# Variants of an antibody Fv designed against the Pam3 plug gp18 domain

Target, a cyanophage baseplate Pam3 plug gp18 domain-containing protein from Enterobacterales: MQLREIPLSATCQQFTISLSGRVWQMRLIWRDAAGWMLDMLSASGEPVITGIPLIPGTDLLAQYSWIDPGGRLVVVTEDEQPPGETSPGQTAKFYWLTD

Starting Fv: VH: EVQLVQSGAEVKKPGESLKISCKGSGYSFLDNLIGWVRQMPGKGLEWMGIIDMYLNEIRYSPSFQGQVTISADKSITTAYLQWSSLKASDTAMYYCARLYQSLYGSSLHWGQGTLVTVSS VL: DIVMTQTPLSSPVTLGQPASISCRSSQSLVDTLDFTRLYWLQQRPGQPPRLLIYEVSNRASGVPDRFSGSGAGTDFTLKISRVEAEDVGVYYCMQNVKSPITFGGGTKVEIK

In silico complex, binder last:
């Protein structure tokens, strides 16, 4: 089991990442009522999955099995609650897990 | 500063049980991966297994599966390595190691080691 | 399991002369994020191991610049440009791309 942090900050952001040889863009957005949301975009920036809530301790992509990214995306938080507006990079961390 | 402090040296007889500990400081359980490494006298390093304290997930190297038990108490940031019945061939130095990896770097911190001697 | 093969097993070196240690893996060490997860460790006599080089070529904090790592694919090299007395010990390569984590057999560096 390998655990690799994807360092994030408490800002809306979009970046390119390669997961098991496939290029993605990941977008992190704060929404006032819903909290932090993750979008998975294609290499060209086309939406694939949007509005994934950051539920800690679970595979964020579990319900999207057709993606099959070759690992798990997990957020961990000190209080085991969804991250607050200032939590990313501080009391909330984002990990890529593989076996 | 990350520090890993292991329990003290042990002298045991075959068939006895043993539980050794590795207490971490200078990081939170969000940096949650602790592993155990064996070094037999005059030999190289062998990875035994890993625990993720946050997810409570454990993975053993195949040669150690069923031979030892890895566990943790995340409330005190402590990992454990345990034998139910020691053998003379368990005589070795045992290290705990904190492994961190990210997109931008890696770190690896080691405990001071726990010498386990099993002899009649 | 990924087999890590180190050569030489022993490297006696005159003080101030270079040392070179080779590590070969049985398969690619490129992980699912496209990083090459090859590490070099130093174990001085009577001490725990310490990280020297992470991800092929990056020196860990506090490691002198006389240590350098290189390589690609399955072939990797650790070099010490000028060996000092404090460099005596055993050096290990390590992979963390696939479970289980595996080490090379070690290379003993000693002063002759």
């Amino acid at each position: 089991m390998q655990l690799r942090e994807i360092p994030l900050s408490a800002t809306c952001q979009q970046f390119t990442i390669s997961l098991s040889g496939r290029v993605w863009q990941m977008r992190l957005i704060w929404r006032d009522a819903a909290g932090w949301m993750l979008d998975m975009l294609s290499a060209s920036g086309e939406p694939v999955i949007t509005g994934i809530p950051l539920i800690p301790g679970t595979d964020l992509l579990a319900q999207y099995s057709w993606i099959d990214p070759g690992g798990r995306l997990v957020v961990v938080t000190e209080d085991e609650q969804p991250p607050g507006e200032t939590s990313p990079g501080q009391t909330a961390k984002f990990y890529w897990l593989t076996d | 500063e990350v520090q890993l402090v292991q329990s003290g040296a042990e002298v045991k007889k075959p068939g006895e049980s043993l539980k050794i500990s590795c207490k971490g400081s200078g990081y939170s359980f969000l940096d949650n991966l602790i592993g155990w490494v064996r070094q037999m006298p005059g030999k190289g390093l062998e990875w035994m297994g890993i625990i993720d304290m946050y997810l409570n997930e454990i993975r053993y190297s195949p040669s150690f599966q069923g031979q030892v038990t890895i566990s943790a108490d995340k409330s005190i940031t402590t990992a454990y390595l345990q034998w139910s019945s020691l053998k003379a061939s368990d005589t070795a130095m045992y290290y705990c190691a904190r492994l961190y990896q990210s997109l931008y770097g890696s770190s690896l911190h080691w405990g001071q080691g726990t010498l386990v001697t099993v002899s009649s | 399991d990924i087999v890590m093969t180190q050569t030489p097993l022993s490297s006696p070196v005159t003080l101030g002369q270079p040392a070179s240690i080779s590590c070969r893996s049985s398969q690619s060490l490129v992980d699912t994020l496209d990083f090459t997860r090859l590490y070099w460790l130093q174990q001085r006599p009577g001490q725990p191991p310490r990280l020297l080089i992470y991800e092929v070529s990056n020196r860990a904090s506090g490691v002198p610049d006389r240590f350098s790592g290189s390589g690609a694919g399955t072939d990797f090299t650790l070099k010490i440009s000028r060996v000092e007395a404090e460099d005596v010990g055993v050096y290990y390569c390590m992979q963390n791309v696939k479970s289980p984590i595996t080490f090379g057999g070690g290379t003993k560096v000693e002063i002759k």

The site comprised the target's N-terminal segment (Met1 to Pro7) and nearby strands and loops around Ser20, Val76 and Tyr95. Antibody residues are marked heavy or light, and all others belong to the target. Numbering is sequential along each chain. However plausible, the structures and binding effects described here were predicted, not measured. Each mutant was made from, and compared with, the best design so far, called the template.

(1) Heavy leucine 33, which rested against Leu3, was changed to glutamine. Predicted binding stayed about the same, and the template was retained. Glutamine also lay against Leu3, suggesting that this contact tolerated a neutral polar side chain.

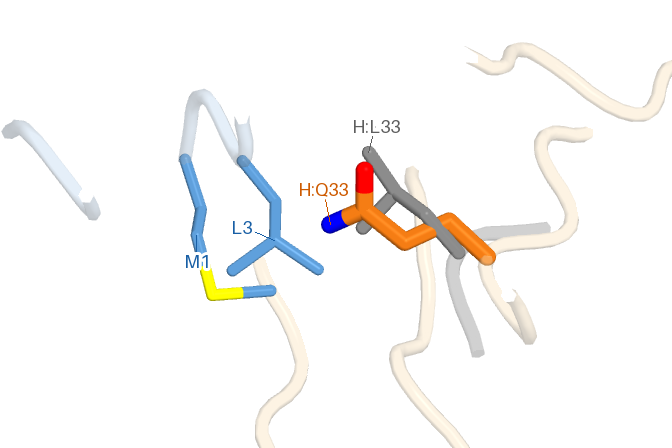
Heavy leucine 33 (gray) to glutamine (orange), with target Met1 and Leu3 in blue. Here and below, any dashes link polar atoms that lie close in one sampled model; the text goes by what most predictions agree on, which may be fewer bonds.

(2) Heavy aspartate 52, which grazed Met1 and Leu3, was changed to leucine, and light valine 97, which grazed Gln2 and Arg4, to alanine. The mutant was more likely to bind, by the model, and became the template. Leucine packed against Leu3 and Leu97, while alanine only brushed Gln2. A nonpolar side chain probably suited this hydrophobic patch better than a carboxylate, although neither change was tested alone.

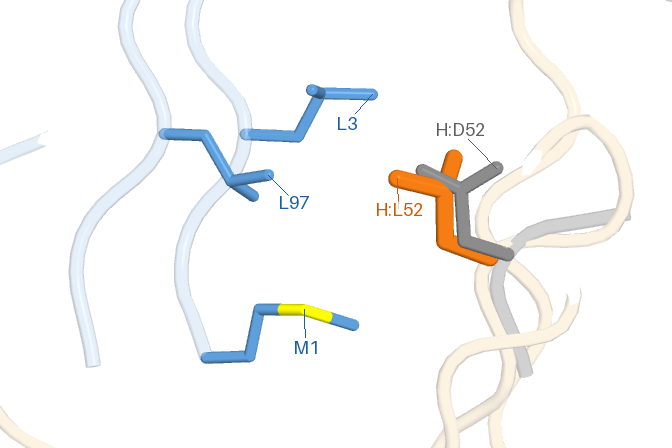
Heavy aspartate 52 to leucine, with Met1, Leu3 and Leu97.

(3) Heavy phenylalanine 29, which lacked a stable contact, was changed to tyrosine, and light threonine 32, which hydrogen-bonded to Ser20 and Trp96 and touched Thr98, to glutamate. The pair was expected neither to help nor to hurt, and was not kept. Tyrosine bonded to the Glu78 backbone, but glutamate retained only packing with Ser20, and light Asp34 lost its bond to Ser18. Gains and losses may have cancelled.

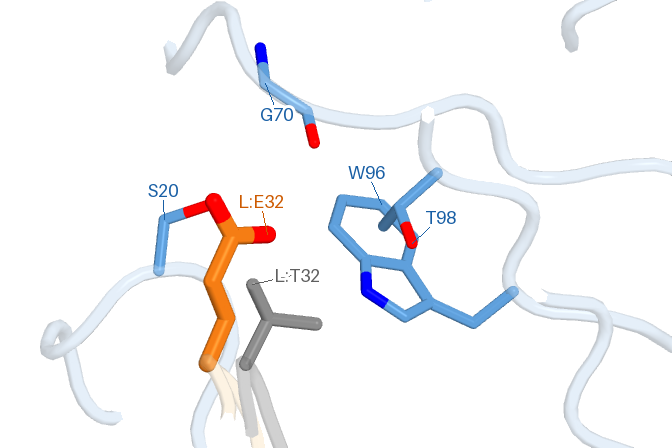
Light threonine 32 to glutamate, with Ser20, Trp96 and Thr98.

(4) Heavy leucine 55, against Gly57, was changed to isoleucine, and heavy serine 102, against Glu5, to valine. These changes were expected to hurt and were dropped. Both residues kept their partners, but heavy Tyr100 stopped packing against Glu5. Beta-branched side chains may have fitted these loops poorly.

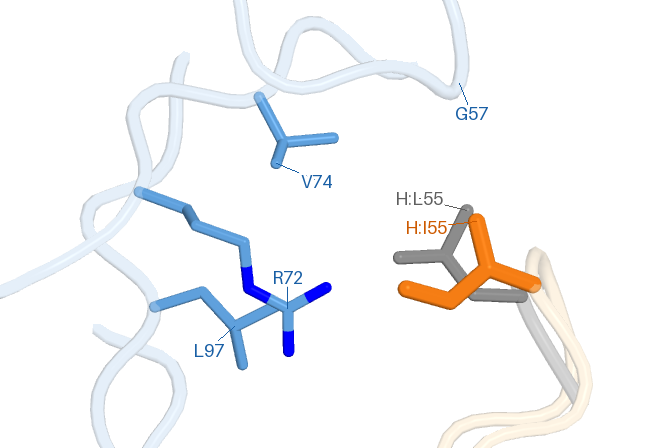
Heavy leucine 55 to isoleucine, with Gly57, Arg72 and Val74.

(5) Heavy phenylalanine 29, still without a stable contact, was changed to proline, and heavy leucine 52, against Leu3 and Leu97, to tyrosine. By the model, binding became more likely, making this the new template. Proline reached Glu78, and tyrosine stayed on Leu3, where its ring perhaps covered the hydrophobic surface better.

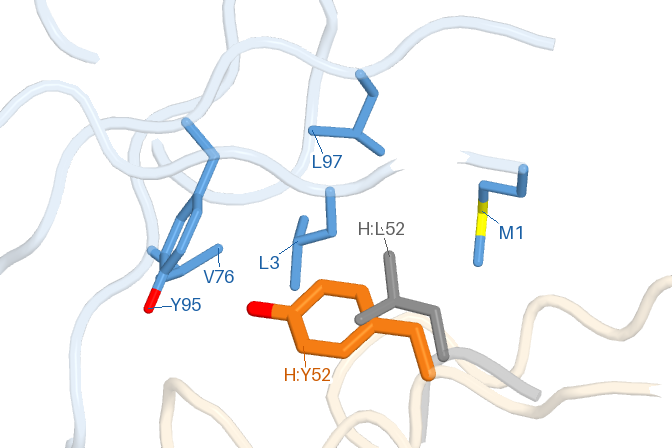
Heavy leucine 52 to tyrosine, with Leu3, Tyr95 and Leu97.

(6) Heavy tyrosine 100, which packed against and hydrogen-bonded to Glu5, was changed to leucine, and light asparagine 96, bonded to Gln2 and Arg4, to valine. The model rated this mutant less likely to bind. Leucine made no lasting contact, and valine kept only the bond from its backbone to Arg4. Losing polar side chains that faced polar partners was the probable cost.

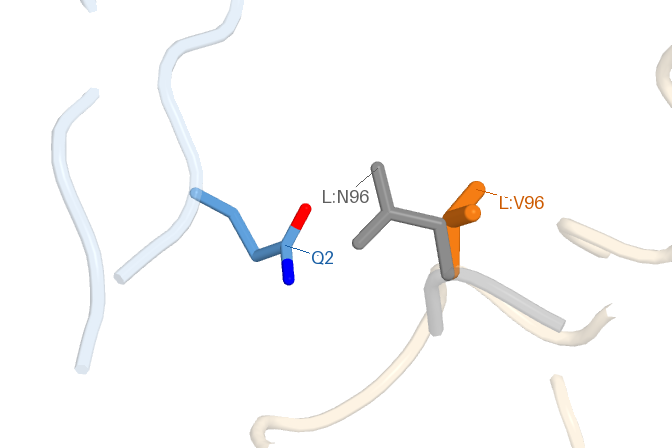
Light asparagine 96 to valine, with Gln2.

(7) Heavy tyrosine 54, which lay across Val76, Thr77 and Glu80 and bonded to the Thr77 backbone, was changed to asparagine, and heavy tyrosine 100, bonded to Glu5, to isoleucine. Together they were expected to hurt. Asparagine touched only Val76, isoleucine lost Glu5, and the salt bridge from heavy Lys74 to Glu80 disappeared. Both replacements apparently lacked tyrosine's reach.

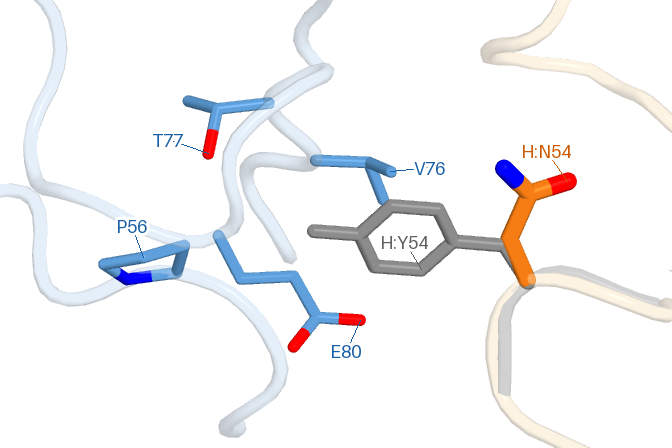
Heavy tyrosine 54 to asparagine, with Val76, Thr77 and Glu80.

(8) Heavy aspartate 31, which sat near Glu5, formed a salt bridge with Lys93 and hydrogen-bonded to Tyr95, was changed to serine, and heavy leucine 33, against Leu3, to lysine. Binding was far less likely, by the model. Serine only skimmed Tyr95, and lysine bonded to the Leu3 backbone. The lost salt bridge, a new charge beside a hydrophobic patch, or both could have been responsible.

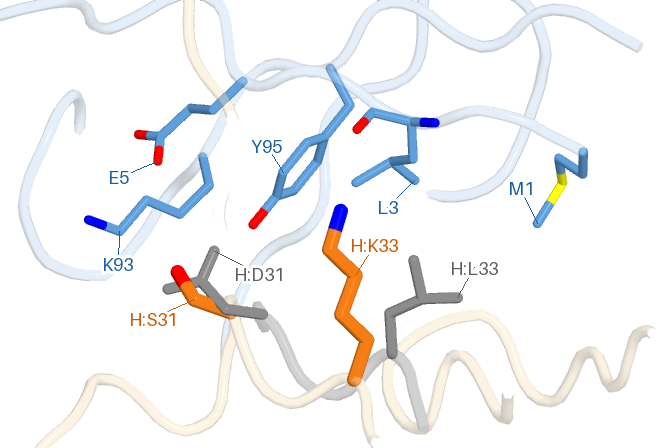
Heavy aspartate 31 to serine and heavy leucine 33 to lysine, with Leu3, Lys93 and Tyr95.

(9) Heavy serine 28, in marginal contact with Glu78 and Lys93, was changed to arginine, and heavy leucine 30, nestled among Val76, Thr77, Glu78, Ala92 and Lys93, to histidine. The combination was expected to hurt. Arginine formed a salt bridge with Glu78, but histidine lost Thr77, Ala92 and the bond from its backbone to Tyr95. A poorer fit there probably outweighed the added charge pair.

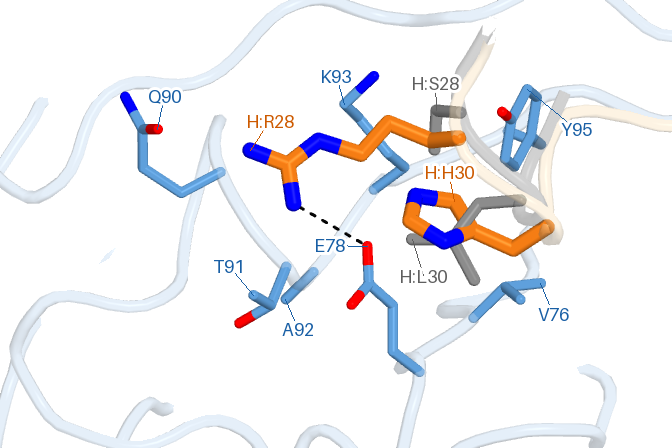
Heavy leucine 30 to histidine and heavy serine 28 to arginine, with Val76, Glu78 and Lys93.

(10) Heavy arginine 59, which touched Met1, lay near Arg72 and paired with Asp99, was changed to histidine, and heavy glutamine 101, against Arg4 and backbone-bonded to Glu5, to lysine. This mutant was much less likely to bind in the model. Histidine kept Met1 but lost the salt bridge, while lysine bonded to Gln2 but brought positive charge next to Arg4. Either electrostatic effect could have contributed.

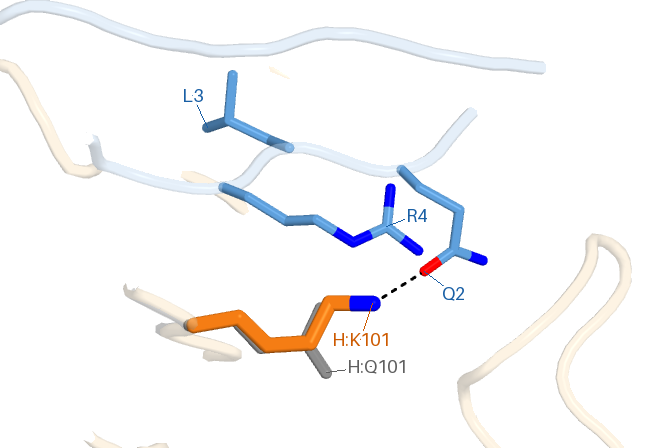
Heavy glutamine 101 to lysine, with Gln2, Leu3 and Arg4.

(11) Heavy tyrosine 52, against Leu3, was changed back to leucine. The reversal was expected to hurt, so tyrosine stayed. Leucine still touched Leu3, but heavy Pro29 lost Glu78 and heavy Ser102 lost Pro7. This single change isolated a contribution from tyrosine, which may have helped seat the neighbouring loops.

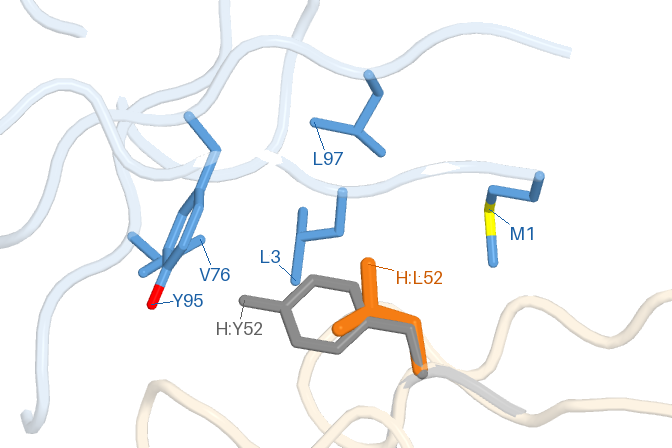
Heavy tyrosine 52 to leucine, with Leu3, Tyr95 and Leu97.

(12) Heavy leucine 30, packed between the Val76 and Lys93 strands, was changed to tyrosine, and light serine 99, bonded to Gln2 and the Met1 backbone, to isoleucine. The pair was expected to hurt greatly. Tyrosine gained hydrogen bonds to Glu78 and Thr91 but lost Ala92, Lys93 and Tyr95. Isoleucine traded serine's bonds for packing against Met1 and Asp99. Extra bulk at either position may have disturbed the fit.

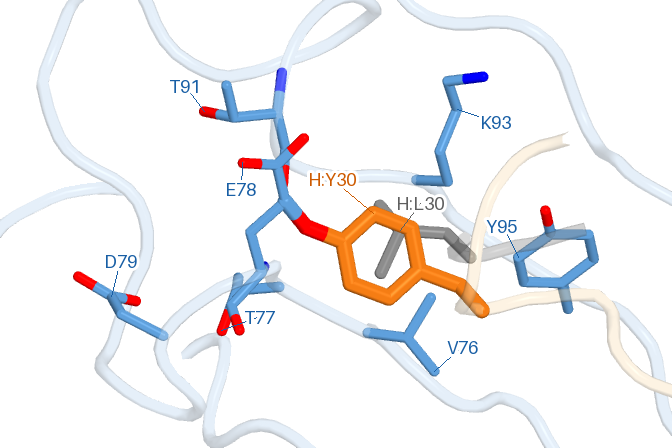
Heavy leucine 30 to tyrosine, with Glu78, Thr91 and Lys93.

(13) Light arginine 37, which lay against Arg4, was changed to glutamate. The change was expected to help and was carried into the template. Glutamate formed a salt bridge with Arg4, although light Asp31 lost its own. Replacing repulsion with attraction was the likely benefit.

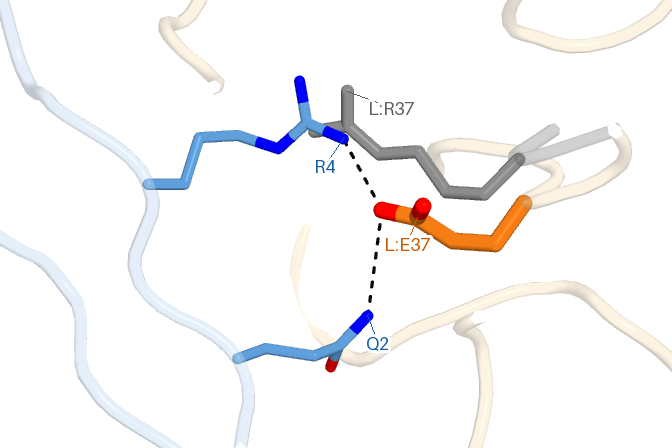
Light arginine 37 to glutamate, with Gln2 and Arg4.

(14) Heavy aspartate 31, the partner of Lys93 and Tyr95, was changed to isoleucine, and heavy glutamate 57, which touched Met1 and paired with Arg72, to valine. The model made binding far less likely. Isoleucine remained on Tyr95 and valine on Met1, but both salt bridges vanished. Nonpolar contact apparently could not replace them.

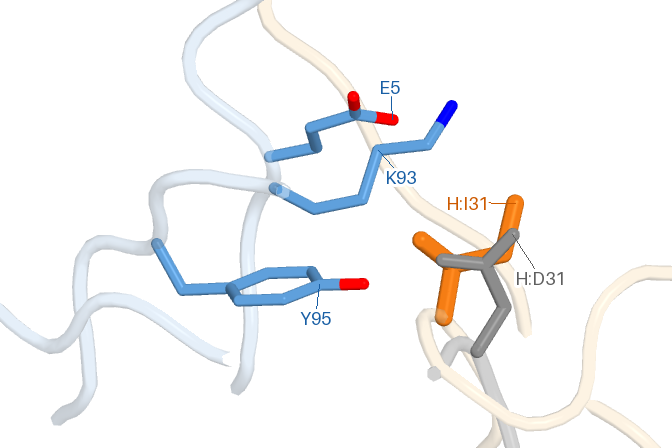
Heavy aspartate 31 to isoleucine, with Glu5, Lys93 and Tyr95.

(15) Heavy glutamate 57, in contact with Met1 and Arg72, was changed to aspartate, and light aspartate 34, bonded to Ser18, to glutamate. The mutant was about as likely to bind, by the model, and was not adopted. All these contacts persisted, suggesting that the acidic groups mattered more than side-chain length.

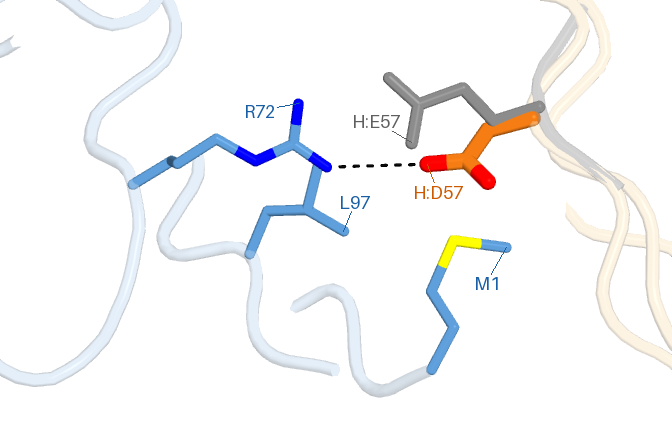
Heavy glutamate 57 to aspartate, with Met1, Arg72 and Leu97.

(16) Light aspartate 34, bonded to Ser18, was changed to glutamate alone. No appreciable effect was predicted, and the template stood. The hydrogen bond survived, so there seemed to be room for the longer acid.

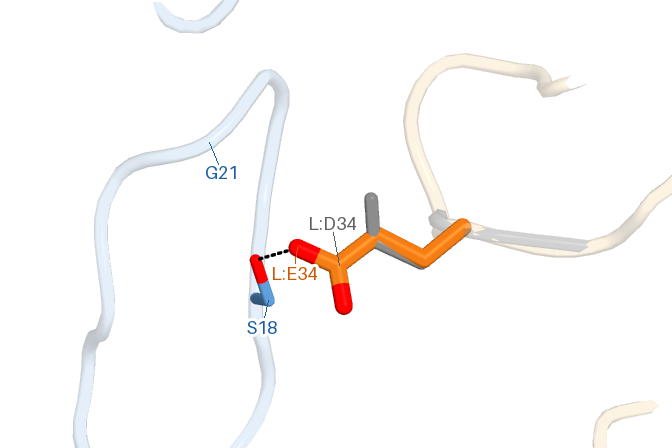
Light aspartate 34 to glutamate, with Ser18 and Gly21.

(17) Heavy aspartate 31, which engaged Lys93 and Tyr95, was changed to leucine, as was light phenylalanine 35, which lay against Arg4. These changes were expected to hurt. Light Leu35 kept Arg4, whereas heavy Leu31 merely packed against Tyr95. As in mutants 8 and 14, the lost Lys93 salt bridge was a plausible cause, though heavy Asp31 was never changed alone.

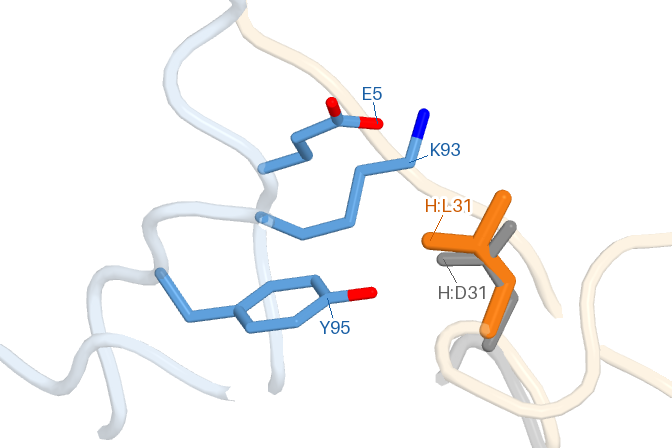
Heavy aspartate 31 to leucine, with Glu5, Lys93 and Tyr95.

(18) Light serine 99, bonded to the Met1 backbone, was changed to aspartate. The modelled likelihood of binding hardly moved, and serine was retained. Aspartate made the same bond, which may explain the tolerance, while heavy Tyr54 exchanged its contacts with Thr77 and Glu80 for Glu78.

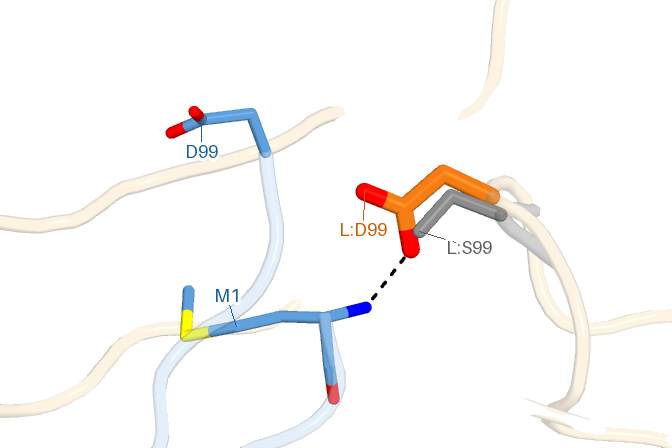
Light serine 99 to aspartate, with target Met1 and Asp99.

Mutant 13 was the best overall, with a confidently predicted interface, and was far more likely to bind than the starting Fv, by the model. It carried heavy phenylalanine 29 to proline, heavy aspartate 52 to tyrosine, light arginine 37 to glutamate and light valine 97 to alanine.

Final Fv: VH: EVQLVQSGAEVKKPGESLKISCKGSGYSPLDNLIGWVRQMPGKGLEWMGIIYMYLNEIRYSPSFQGQVTISADKSITTAYLQWSSLKASDTAMYYCARLYQSLYGSSLHWGQGTLVTVSS VL: DIVMTQTPLSSPVTLGQPASISCRSSQSLVDTLDFTELYWLQQRPGQPPRLLIYEVSNRASGVPDRFSGSGAGTDFTLKISRVEAEDVGVYYCMQNAKSPITFGGGTKVEIK

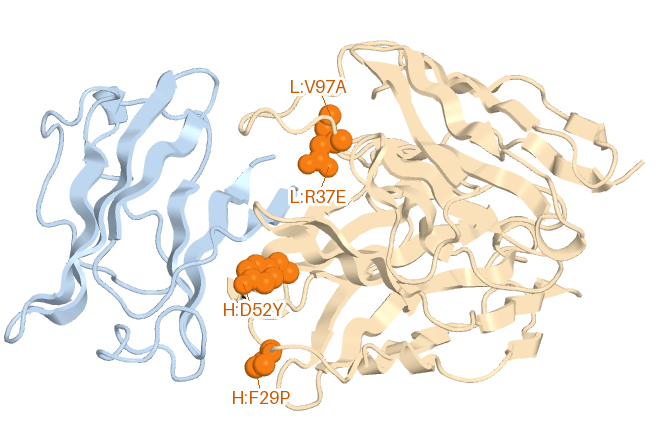
The final complex, with the target pale blue, the antibody pale orange and side chains differing from the start as orange spheres.

Overall, the predictions favored a binder that paired the backbone of heavy Gln101 and heavy Leu103 with Glu5 and complemented the surrounding charges. The clearest preferences, each isolated by a single change, were glutamate at light 37 facing Arg4 and tyrosine at heavy 52 over Leu3. Paired changes suggested keeping acids at heavy 31 and 57 for Lys93 and Arg72, arginine at heavy 59 for Asp99, leucine at heavy 30, tyrosines at heavy 54 and 100, and small hydrogen-bonding residues at light 96 and 99. The predictions disfavored mutants that placed positive charge beside Arg4 or Leu3, put a ring at heavy 30, or traded salt bridges and hydrogen bonds for nonpolar contact.